# Sequence changes in a nanobody designed against a tRNA deaminase

## The starting design

The starting design is a nanobody (VHH) modelled against a helix and a neighbouring strand of tRNA(adenine(34)) deaminase from Bacteroidota. All structures and outcomes described here are predictions of a model, and none comes from experiment.

Target sequence: MKYRTISLLLVAIAVVGCNTSKKMNQNNYSLDSSTLSDGNNIENSKAELTEKDLKYLKQCLILAEDALMAGDEPFGSILVNQRDEVIATARNRVNEINVLAHPEIELAKWAAENLSEEERKNTTMYTSGEHCPMCATAHGWVKIGGLVYLHSSHQLGEWLKEFGVKDAPINFIPVEDLIKDADIKGPAKGDLIEDIKQLHKRYHQRK

Starting nanobody: DVQLQASGGGSVQAGGSLRLSCVASQNIDSFAFMGWYRQVPGSQRERVALIGNLFTDYAGSVEGRFTISRDNAKNSIYLQMNNLKPEDSAVYYCRAFDDNSYWGQGTQVTVSS

Backbone model:
């Protein structure tokens, strides 16, 4: 018997800030200085979302709203191929099926079953929320070449605290720490962040 | 602006079939996806089926009974509804999406036991 309870000491903070929050700098926590992570000064070092990326993230927002209307958590995802064609969609179904029914898992499985390895490498997943570790590792195993997310896991964590929601039973790890060989962009900025936040708020205000 | 005209609703006994049609005022190739939604009074709209250029998706409650299809030459999508159940009774709406979301007028489907 050797686990002495020390493990909680080294698992530090999942310090991930969100650049889009007026009240938060989650992706900008940086271990050295908050000035590096200041949303105004450091933003130029992050991957830029294109107008096309924002178009696809709006589609993910629509799917997240569909999930909310169905009584599920407001998450939505799509796969876009090299020719800018949407080839698959999914939404959260955890209350319809089970707690593992995440859109990102469904799409990773779909891609493994329906696309060649080369096709997957040239495919991008767009999603309303940054992968949890389950989804991130599935994405990595399947070798989907790109990932674009609307809100970060850190942003969601801050929103859930604001809504009085109990912590998830897992530690969130930035997707860049779990997926080695994908082009990753996110979180988005601007009005889309407020829109998706409101969907999460509505979900947790339901009875 | 985009116009969507849904039709084909009606009354049918349980176990029967209906086919819904939705005609768009423009080439449907340009939409990211189109779909059918339904609404029962007092509830929110729910997605029934979705179709894009390369995919289809169905609500679990209708999978195997309903089929969405498209005809690009007629700028139309269809919903073939087989083995209808009383719980399928609703107003059915057509939707299209690109940068914006567009809704057609509803068509009533009534399934009697």

Residues are numbered sequentially along each chain, not by an antibody scheme. On the target helix, the binder's CDR1 residues A32 and F33 rest against Q59, while its CDR3 residue F97 covers K58, Q59 and I62. Target D66 forms salt bridges with binder R47 and R95 and a hydrogen bond with binder Y37, and target M69 meets binder Q44. Along the strand and the loop entering it, the binder's CDR2 places L54 against target E85 and I87, and F55 against target V86 and T89.

Each candidate is made from, and compared with, the incumbent, the best design so far. All changes are in the binder.

## F33M

The first candidate replaces the CDR1 ring that rests on target Q59 with a flexible methionine. Computed binding goes down, and the starting design stays. No reliable pose emerges, so it is only a conjecture that the ring helps seat this version of the loop.

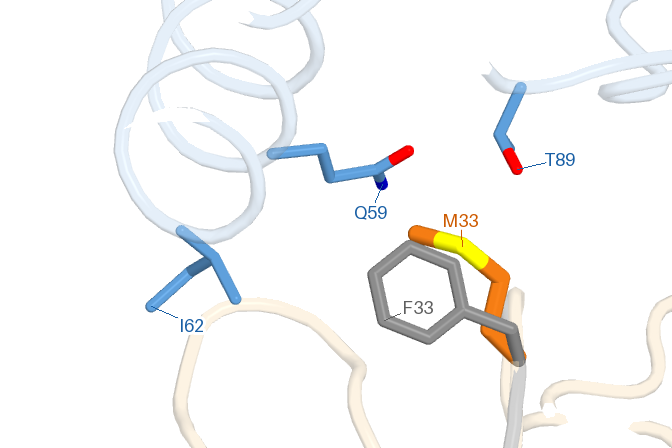
F33M with target Q59, I62 and T89; close-ups show the old side chain in gray, the new in orange and target residues in blue. Throughout, dashed lines are the polar contacts of just the one model drawn; only those that persist from model to model count as bonds in the text.

## A32I

The neighbouring alanine, also against target Q59, becomes a larger, branched isoleucine. This lowers computed binding and is set aside. The model cannot place the candidate with confidence; the extra bulk may not fit the starting arrangement.

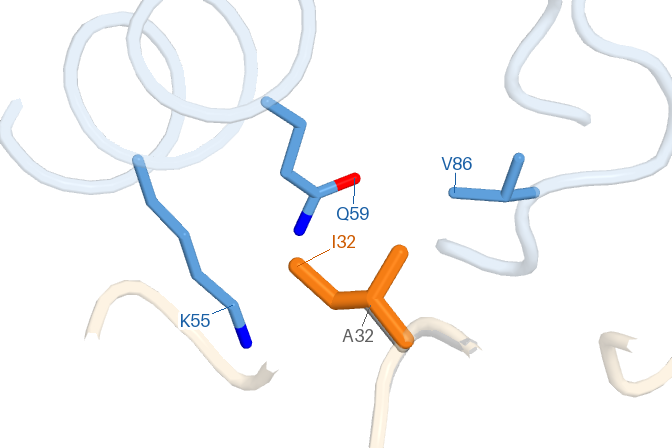
A32I with target K55, Q59 and V86.

## N53K

N53 in CDR2, which has no lasting contact with the target, becomes lysine. Computed binding goes up, making this candidate the incumbent. K53 finds no steady partner either, but binder D57 gains a salt bridge to target R93. The benefit is probably indirect, perhaps through altered loop shape or charge.

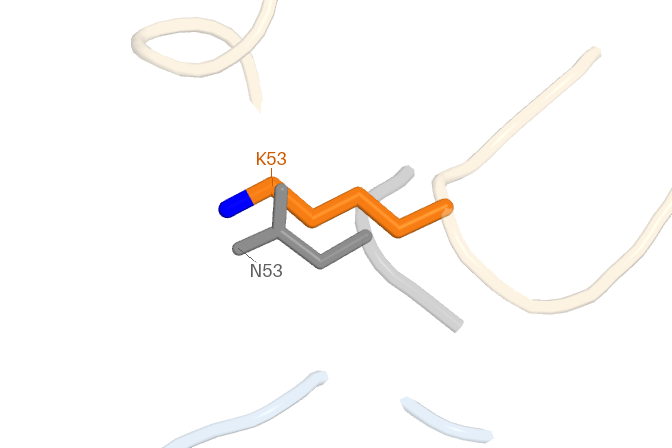
N53K, with no target residue near enough to draw.

## A32I alongside K53

Isoleucine is tried again at position 32, where the alanine now only grazes target Q59. Computed binding falls steeply, and the incumbent keeps A32. Once more there is no dependable pose, suggesting that K53 does nothing to make room for the larger side chain.

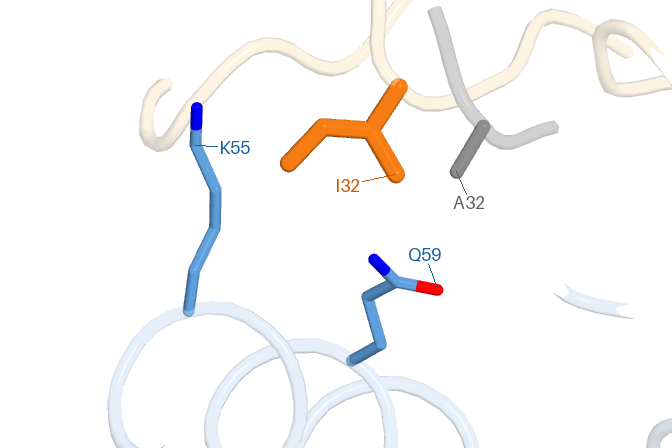
A32I with target K55 and Q59.

## D29S

Serine removes a negative charge from CDR1, at a position without a stable target partner. The result is a drop in computed binding, so D29 remains. S29 has no stable partner either, and the contacts leave the loss unexplained.

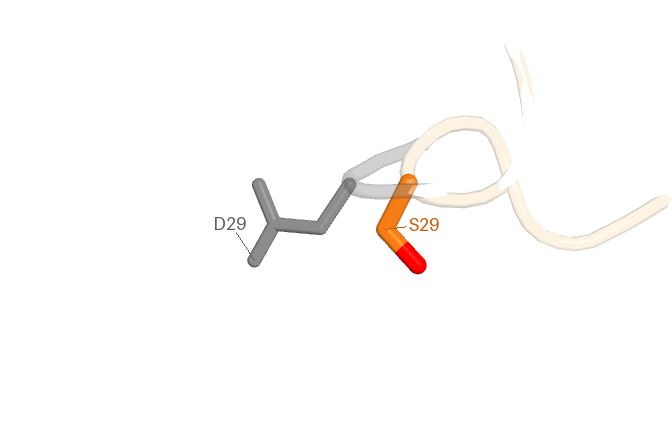
D29S, with no target residue within drawing range.

## A32I, L54V and R95P

This candidate combines isoleucine at 32, a shorter valine at 54 and proline at 95 in CDR3. In the incumbent, A32 grazes target Q59, L54 lies against target Y3, and R95 forms salt bridges with target E65 and D66. Computed binding rises sharply, and all three changes are carried forward.

The nanobody shifts. I32 now nestles against target K55, Y56 and Q59, V54 meets target E85 and I87, and P95 makes no persistent contact. Binder D98 and D99 gain backbone hydrogen bonds to target Q59 and K58, respectively, and binder Q44 replaces Y37 against target M69. Target R93 loses both its salt bridge to binder D57 and its closeness to the like-charged binder R47.

Since isoleucine alone lowers computed binding in both earlier backgrounds, its companions plausibly permit a seating that accommodates it. No single change can be given the credit.

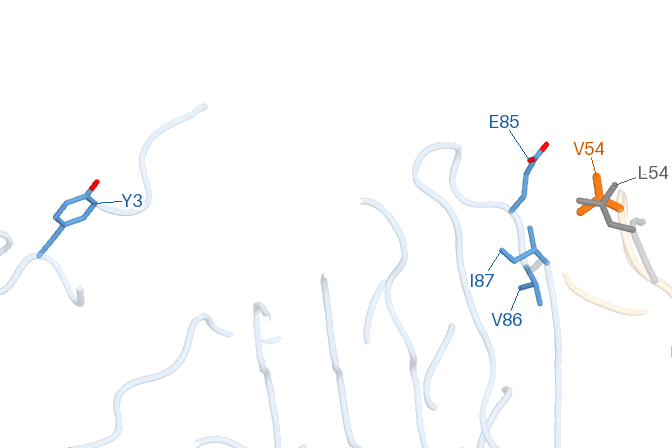
L54V with target Y3, E85, V86 and I87.

## F55R

F55, lying across target V86, I87 and T89, becomes arginine. Computed binding goes far down, and the phenylalanine is retained. The model settles on no trustworthy pose. A charged side chain is probably a poor substitute for a flat ring on this largely nonpolar patch.

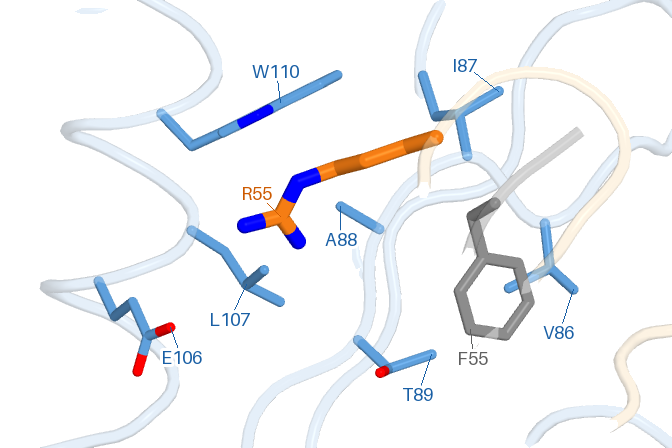
F55R with target V86, I87, A88, T89 and nearby residues.

## I32L

Leucine has the same volume as I32, which contacts target K55, Y56 and Q59, but branches farther from the backbone. A large fall in computed binding follows, leaving the incumbent in place. The pose shifts: L32 keeps K55 and Q59 but loses Y56, and binder F33 leaves target V86 and T89. Shape appears to matter here beyond hydrophobicity.

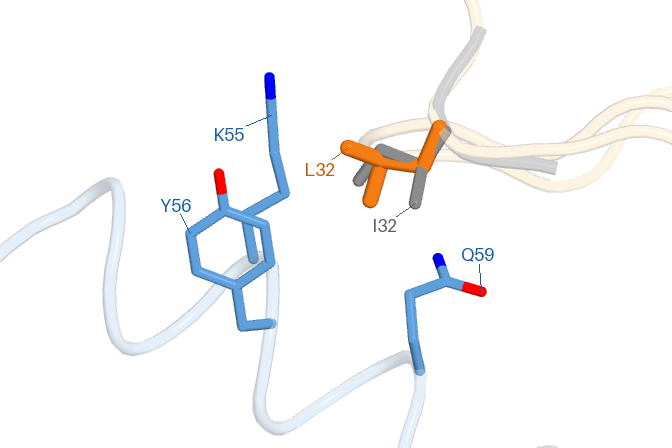
I32L with target K55, Y56 and Q59.

## D57N

D57 in CDR2, hydrogen-bonded to target T89, becomes its neutral amide counterpart. Computed binding drops sharply, and the change is discarded. N57 bonds to the backbone of T89 in a shifted pose, where binder F33 loses target V86 and T89. Because asparagine can donate hydrogen bonds as well as accept them, it may favor a different alignment along the strand.

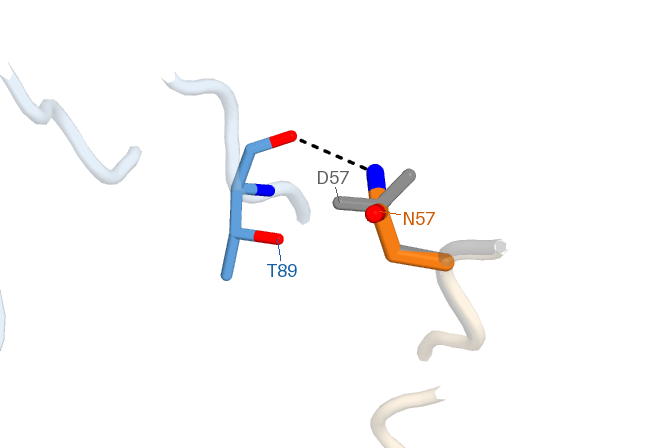
D57N with target T89.

## F33Y, D98N and N100D

Here F33 gains a hydroxyl, while a negative charge in CDR3 moves from position 98 to 100. Beforehand, F33 touches target Q59, V86 and T89, D98 has a backbone hydrogen bond to Q59, and N100 brushes target K58. Together the changes bring computed binding down, and none is kept.

N98 preserves the backbone bond, D100 gains a salt bridge to K58, and Y33 hydrogen-bonds to Q59 but leaves V86 and T89. The new polar contacts may not repay the cost of shedding water, though the individual effects cannot be separated.

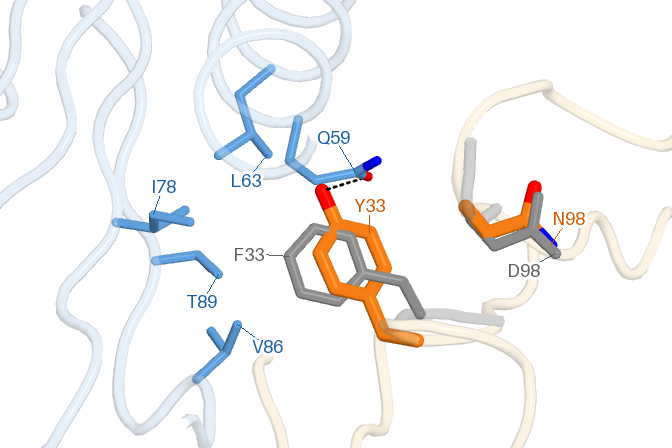
F33Y and D98N with target Q59, L63, I78, V86 and T89.

## F55T, D98T and D99I

Threonine replaces the ring covering target V86, I87 and T89, while threonine and isoleucine replace the aspartates with backbone bonds to target Q59 and K58. Computed binding is much lower, so the incumbent stands. No clear pose is found. Disturbing the strand and helix contacts at once could account for this, but no one change is isolated.

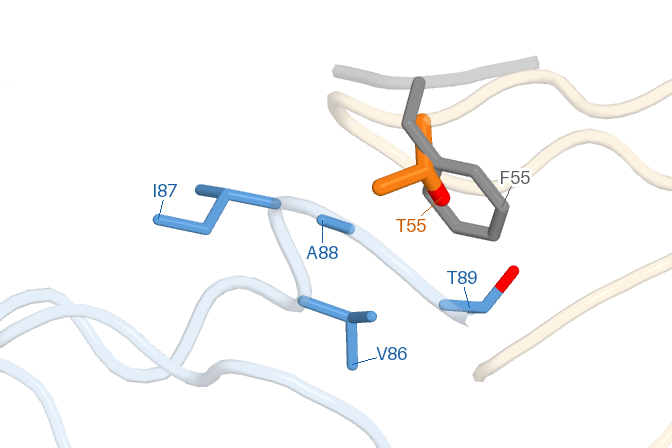
F55T with target V86, I87, A88 and T89.

## I32Y

A bulky tyrosine takes the isoleucine's place against target K55, Y56 and Q59. Computed binding declines, and I32 stays. Of those partners, Y32 retains only Q59. As the nanobody shifts, its F33 trades target V86 and T89 for I62, and its D98 loses the backbone bond to Q59. The ring seems unable to sit where isoleucine does.

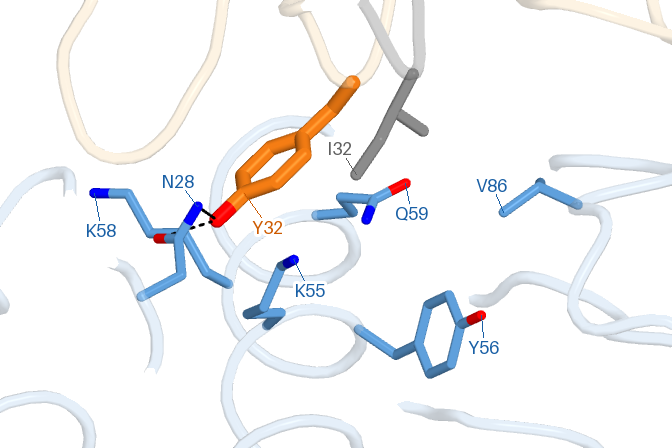
I32Y with target residues including K55, Y56, K58 and Q59.

## L50M

L50 in CDR2, in light contact with target L63, becomes the longer methionine. The candidate is dropped because computed binding goes down. M50 only skims target L63 and D66, and binder D99 gains contact with target K55. Nothing in these contacts accounts for the decline.

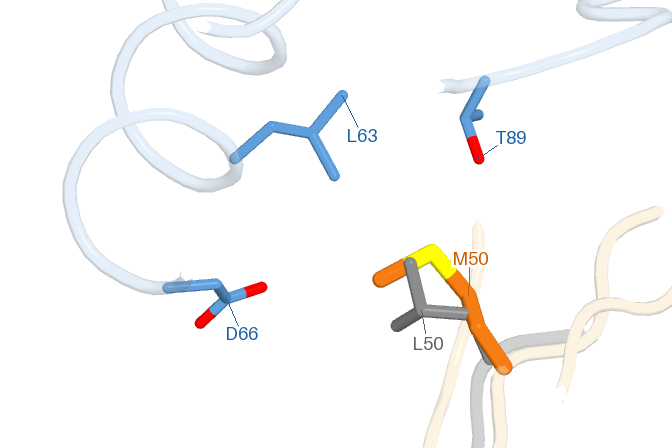
L50M with target L63, D66 and T89.

## I32P

Proline is substituted for the isoleucine that meets target K55, Y56 and Q59. Computed binding plunges, and the incumbent is unchanged. With no reliable pose to inspect, a reasonable inference is that proline both shortens the side chain's reach and constrains the CDR1 backbone.

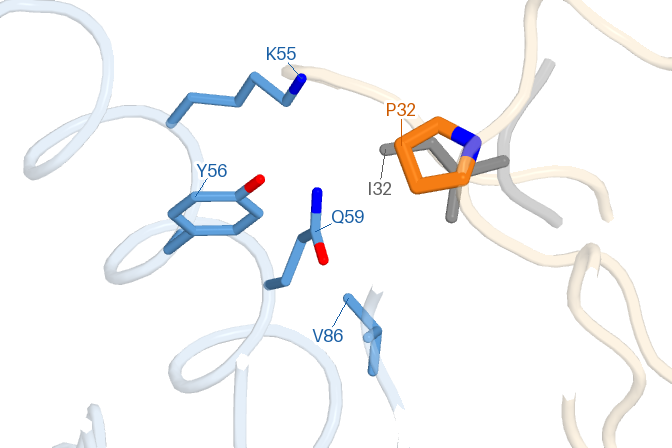
I32P with target K55, Y56, Q59 and V86.

## I32F, F55Y and N100T

I32, against target K55, Y56 and Q59, becomes phenylalanine; F55, on target V86, I87 and T89, becomes tyrosine; and N100, just reaching target K58, becomes threonine. The combination sends computed binding far down and is not retained.

In a shifted pose, F32 meets target Q59 and I62, while T100 has no steady partner. Y55 lies on target L63 and T89 and hydrogen-bonds to D66 and R91. Binder Y37 loses its packing against target D66, V54 its contact with target E85, and D99 its backbone bond to K58. The new bonds apparently fail to offset this displacement, whichever change drives it.

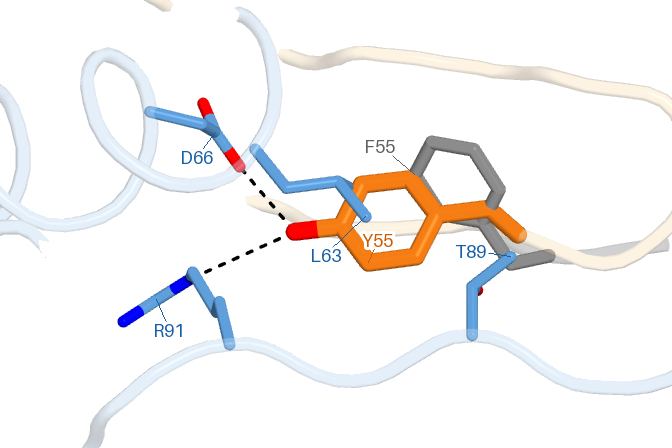
F55Y with target L63, D66, T89 and R91.

## D98Y

D98, which makes a backbone hydrogen bond to target Q59, becomes tyrosine. Computed binding falls by a wide margin, and the aspartate stays. The nanobody adopts a different pose, with Y98 against target Q198 and making a backbone bond to R202. Even where the contact is a backbone bond, a large side chain may be incompatible with the seating.

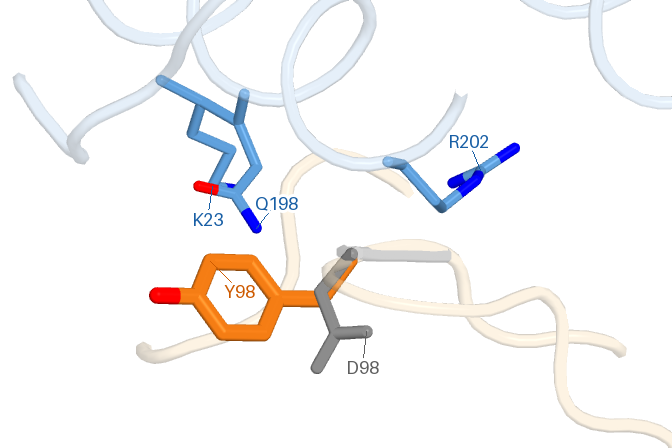
D98Y with target K23, Q198 and R202.

## I32M, L50Y and D99R

Methionine replaces I32 at target K55, Y56 and Q59, tyrosine replaces L50 beside target L63, and arginine reverses the charge of D99, backbone-bonded to target K58. There is a large loss of computed binding, and all three are abandoned. The candidate cannot be placed reliably. Added bulk and a positive charge near the target's lysines are both possible causes.

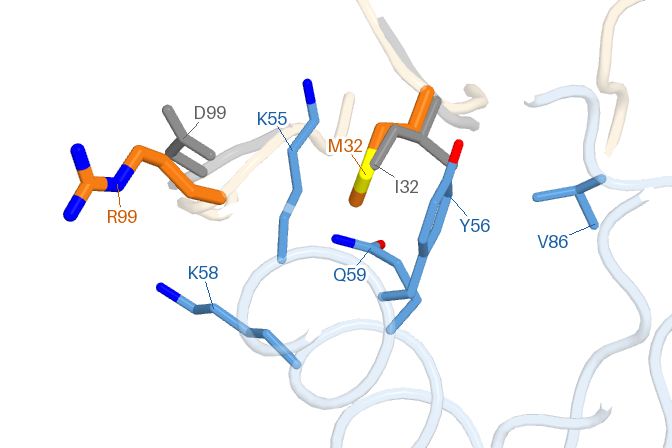
I32M and D99R with target K55, Y56, K58, Q59 and V86.

## F33M in a changed background

Methionine returns to position 33, where the phenylalanine now touches target V86 and T89 as well as Q59. Computed binding goes up strongly, and the candidate becomes the incumbent. M33 keeps only Q59, while binder D99 gains contact with target K55.

That contact also appears with L50M, so it is unlikely to explain the rise by itself. A flexible side chain may fit the shifted interface with less strain than a ring. The same change lowers computed binding in the starting design, showing how much its effect depends on the surrounding sequence.

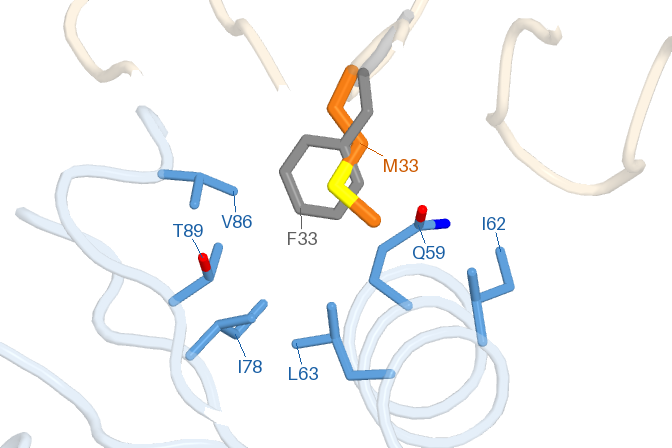
F33M with target Q59, I62, L63, I78, V86 and T89.

## The resulting design and the target's preferences

The best design overall carries A32I, F33M, N53K, L54V and R95P. Its computed binding is far above that of the start, and its interface is predicted with confidence.

Final nanobody: DVQLQASGGGSVQAGGSLRLSCVASQNIDSFIMMGWYRQVPGSQRERVALIGKVFTDYAGSVEGRFTISRDNAKNSIYLQMNNLKPEDSAVYYCPAFDDNSYWGQGTQVTVSS

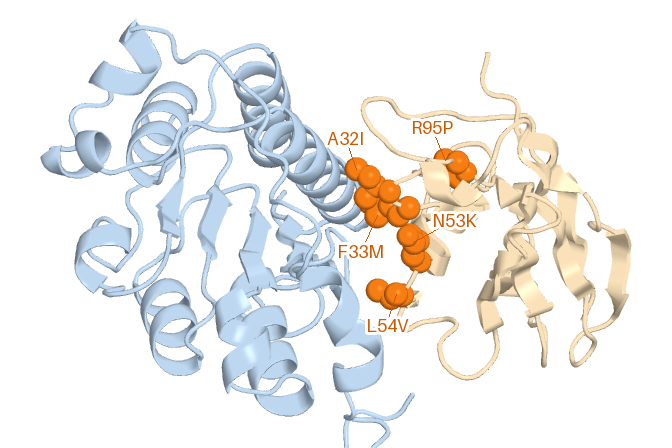
The whole final complex, with the target in pale blue, the binder in pale orange and side chains that differ from the start as orange spheres.

The predictions favor a binder that holds the helix and strand together. On the helix, they favor isoleucine at binder position 32, against target K55, Y56 and Q59, and flexible methionine at 33, against Q59. Both are favored only in designs that also carry V54 and P95. In CDR3, F97 covers target I62, while D98 and D99 make backbone hydrogen bonds to target Q59 and K58. The framework contributes Y37 and R47 at target D66 and Q44 at target M69, although these three and F97 are never varied.

Along the strand, the favored design has compact, nonpolar V54 at target E85 and I87, aromatic F55 across target V86, I87 and T89, and acidic D57 bonded to T89. Binder K53 and D29 are preferred despite making no steady contact.

The predictions argue against leucine, tyrosine or proline in place of I32, methionine at 50, arginine at 55, asparagine at 57 and tyrosine at 98. They also caution against adding hydrogen bonds or salt bridges at the expense of existing packing, since on this surface computed binding appears to depend more on how the loops fit together against the target.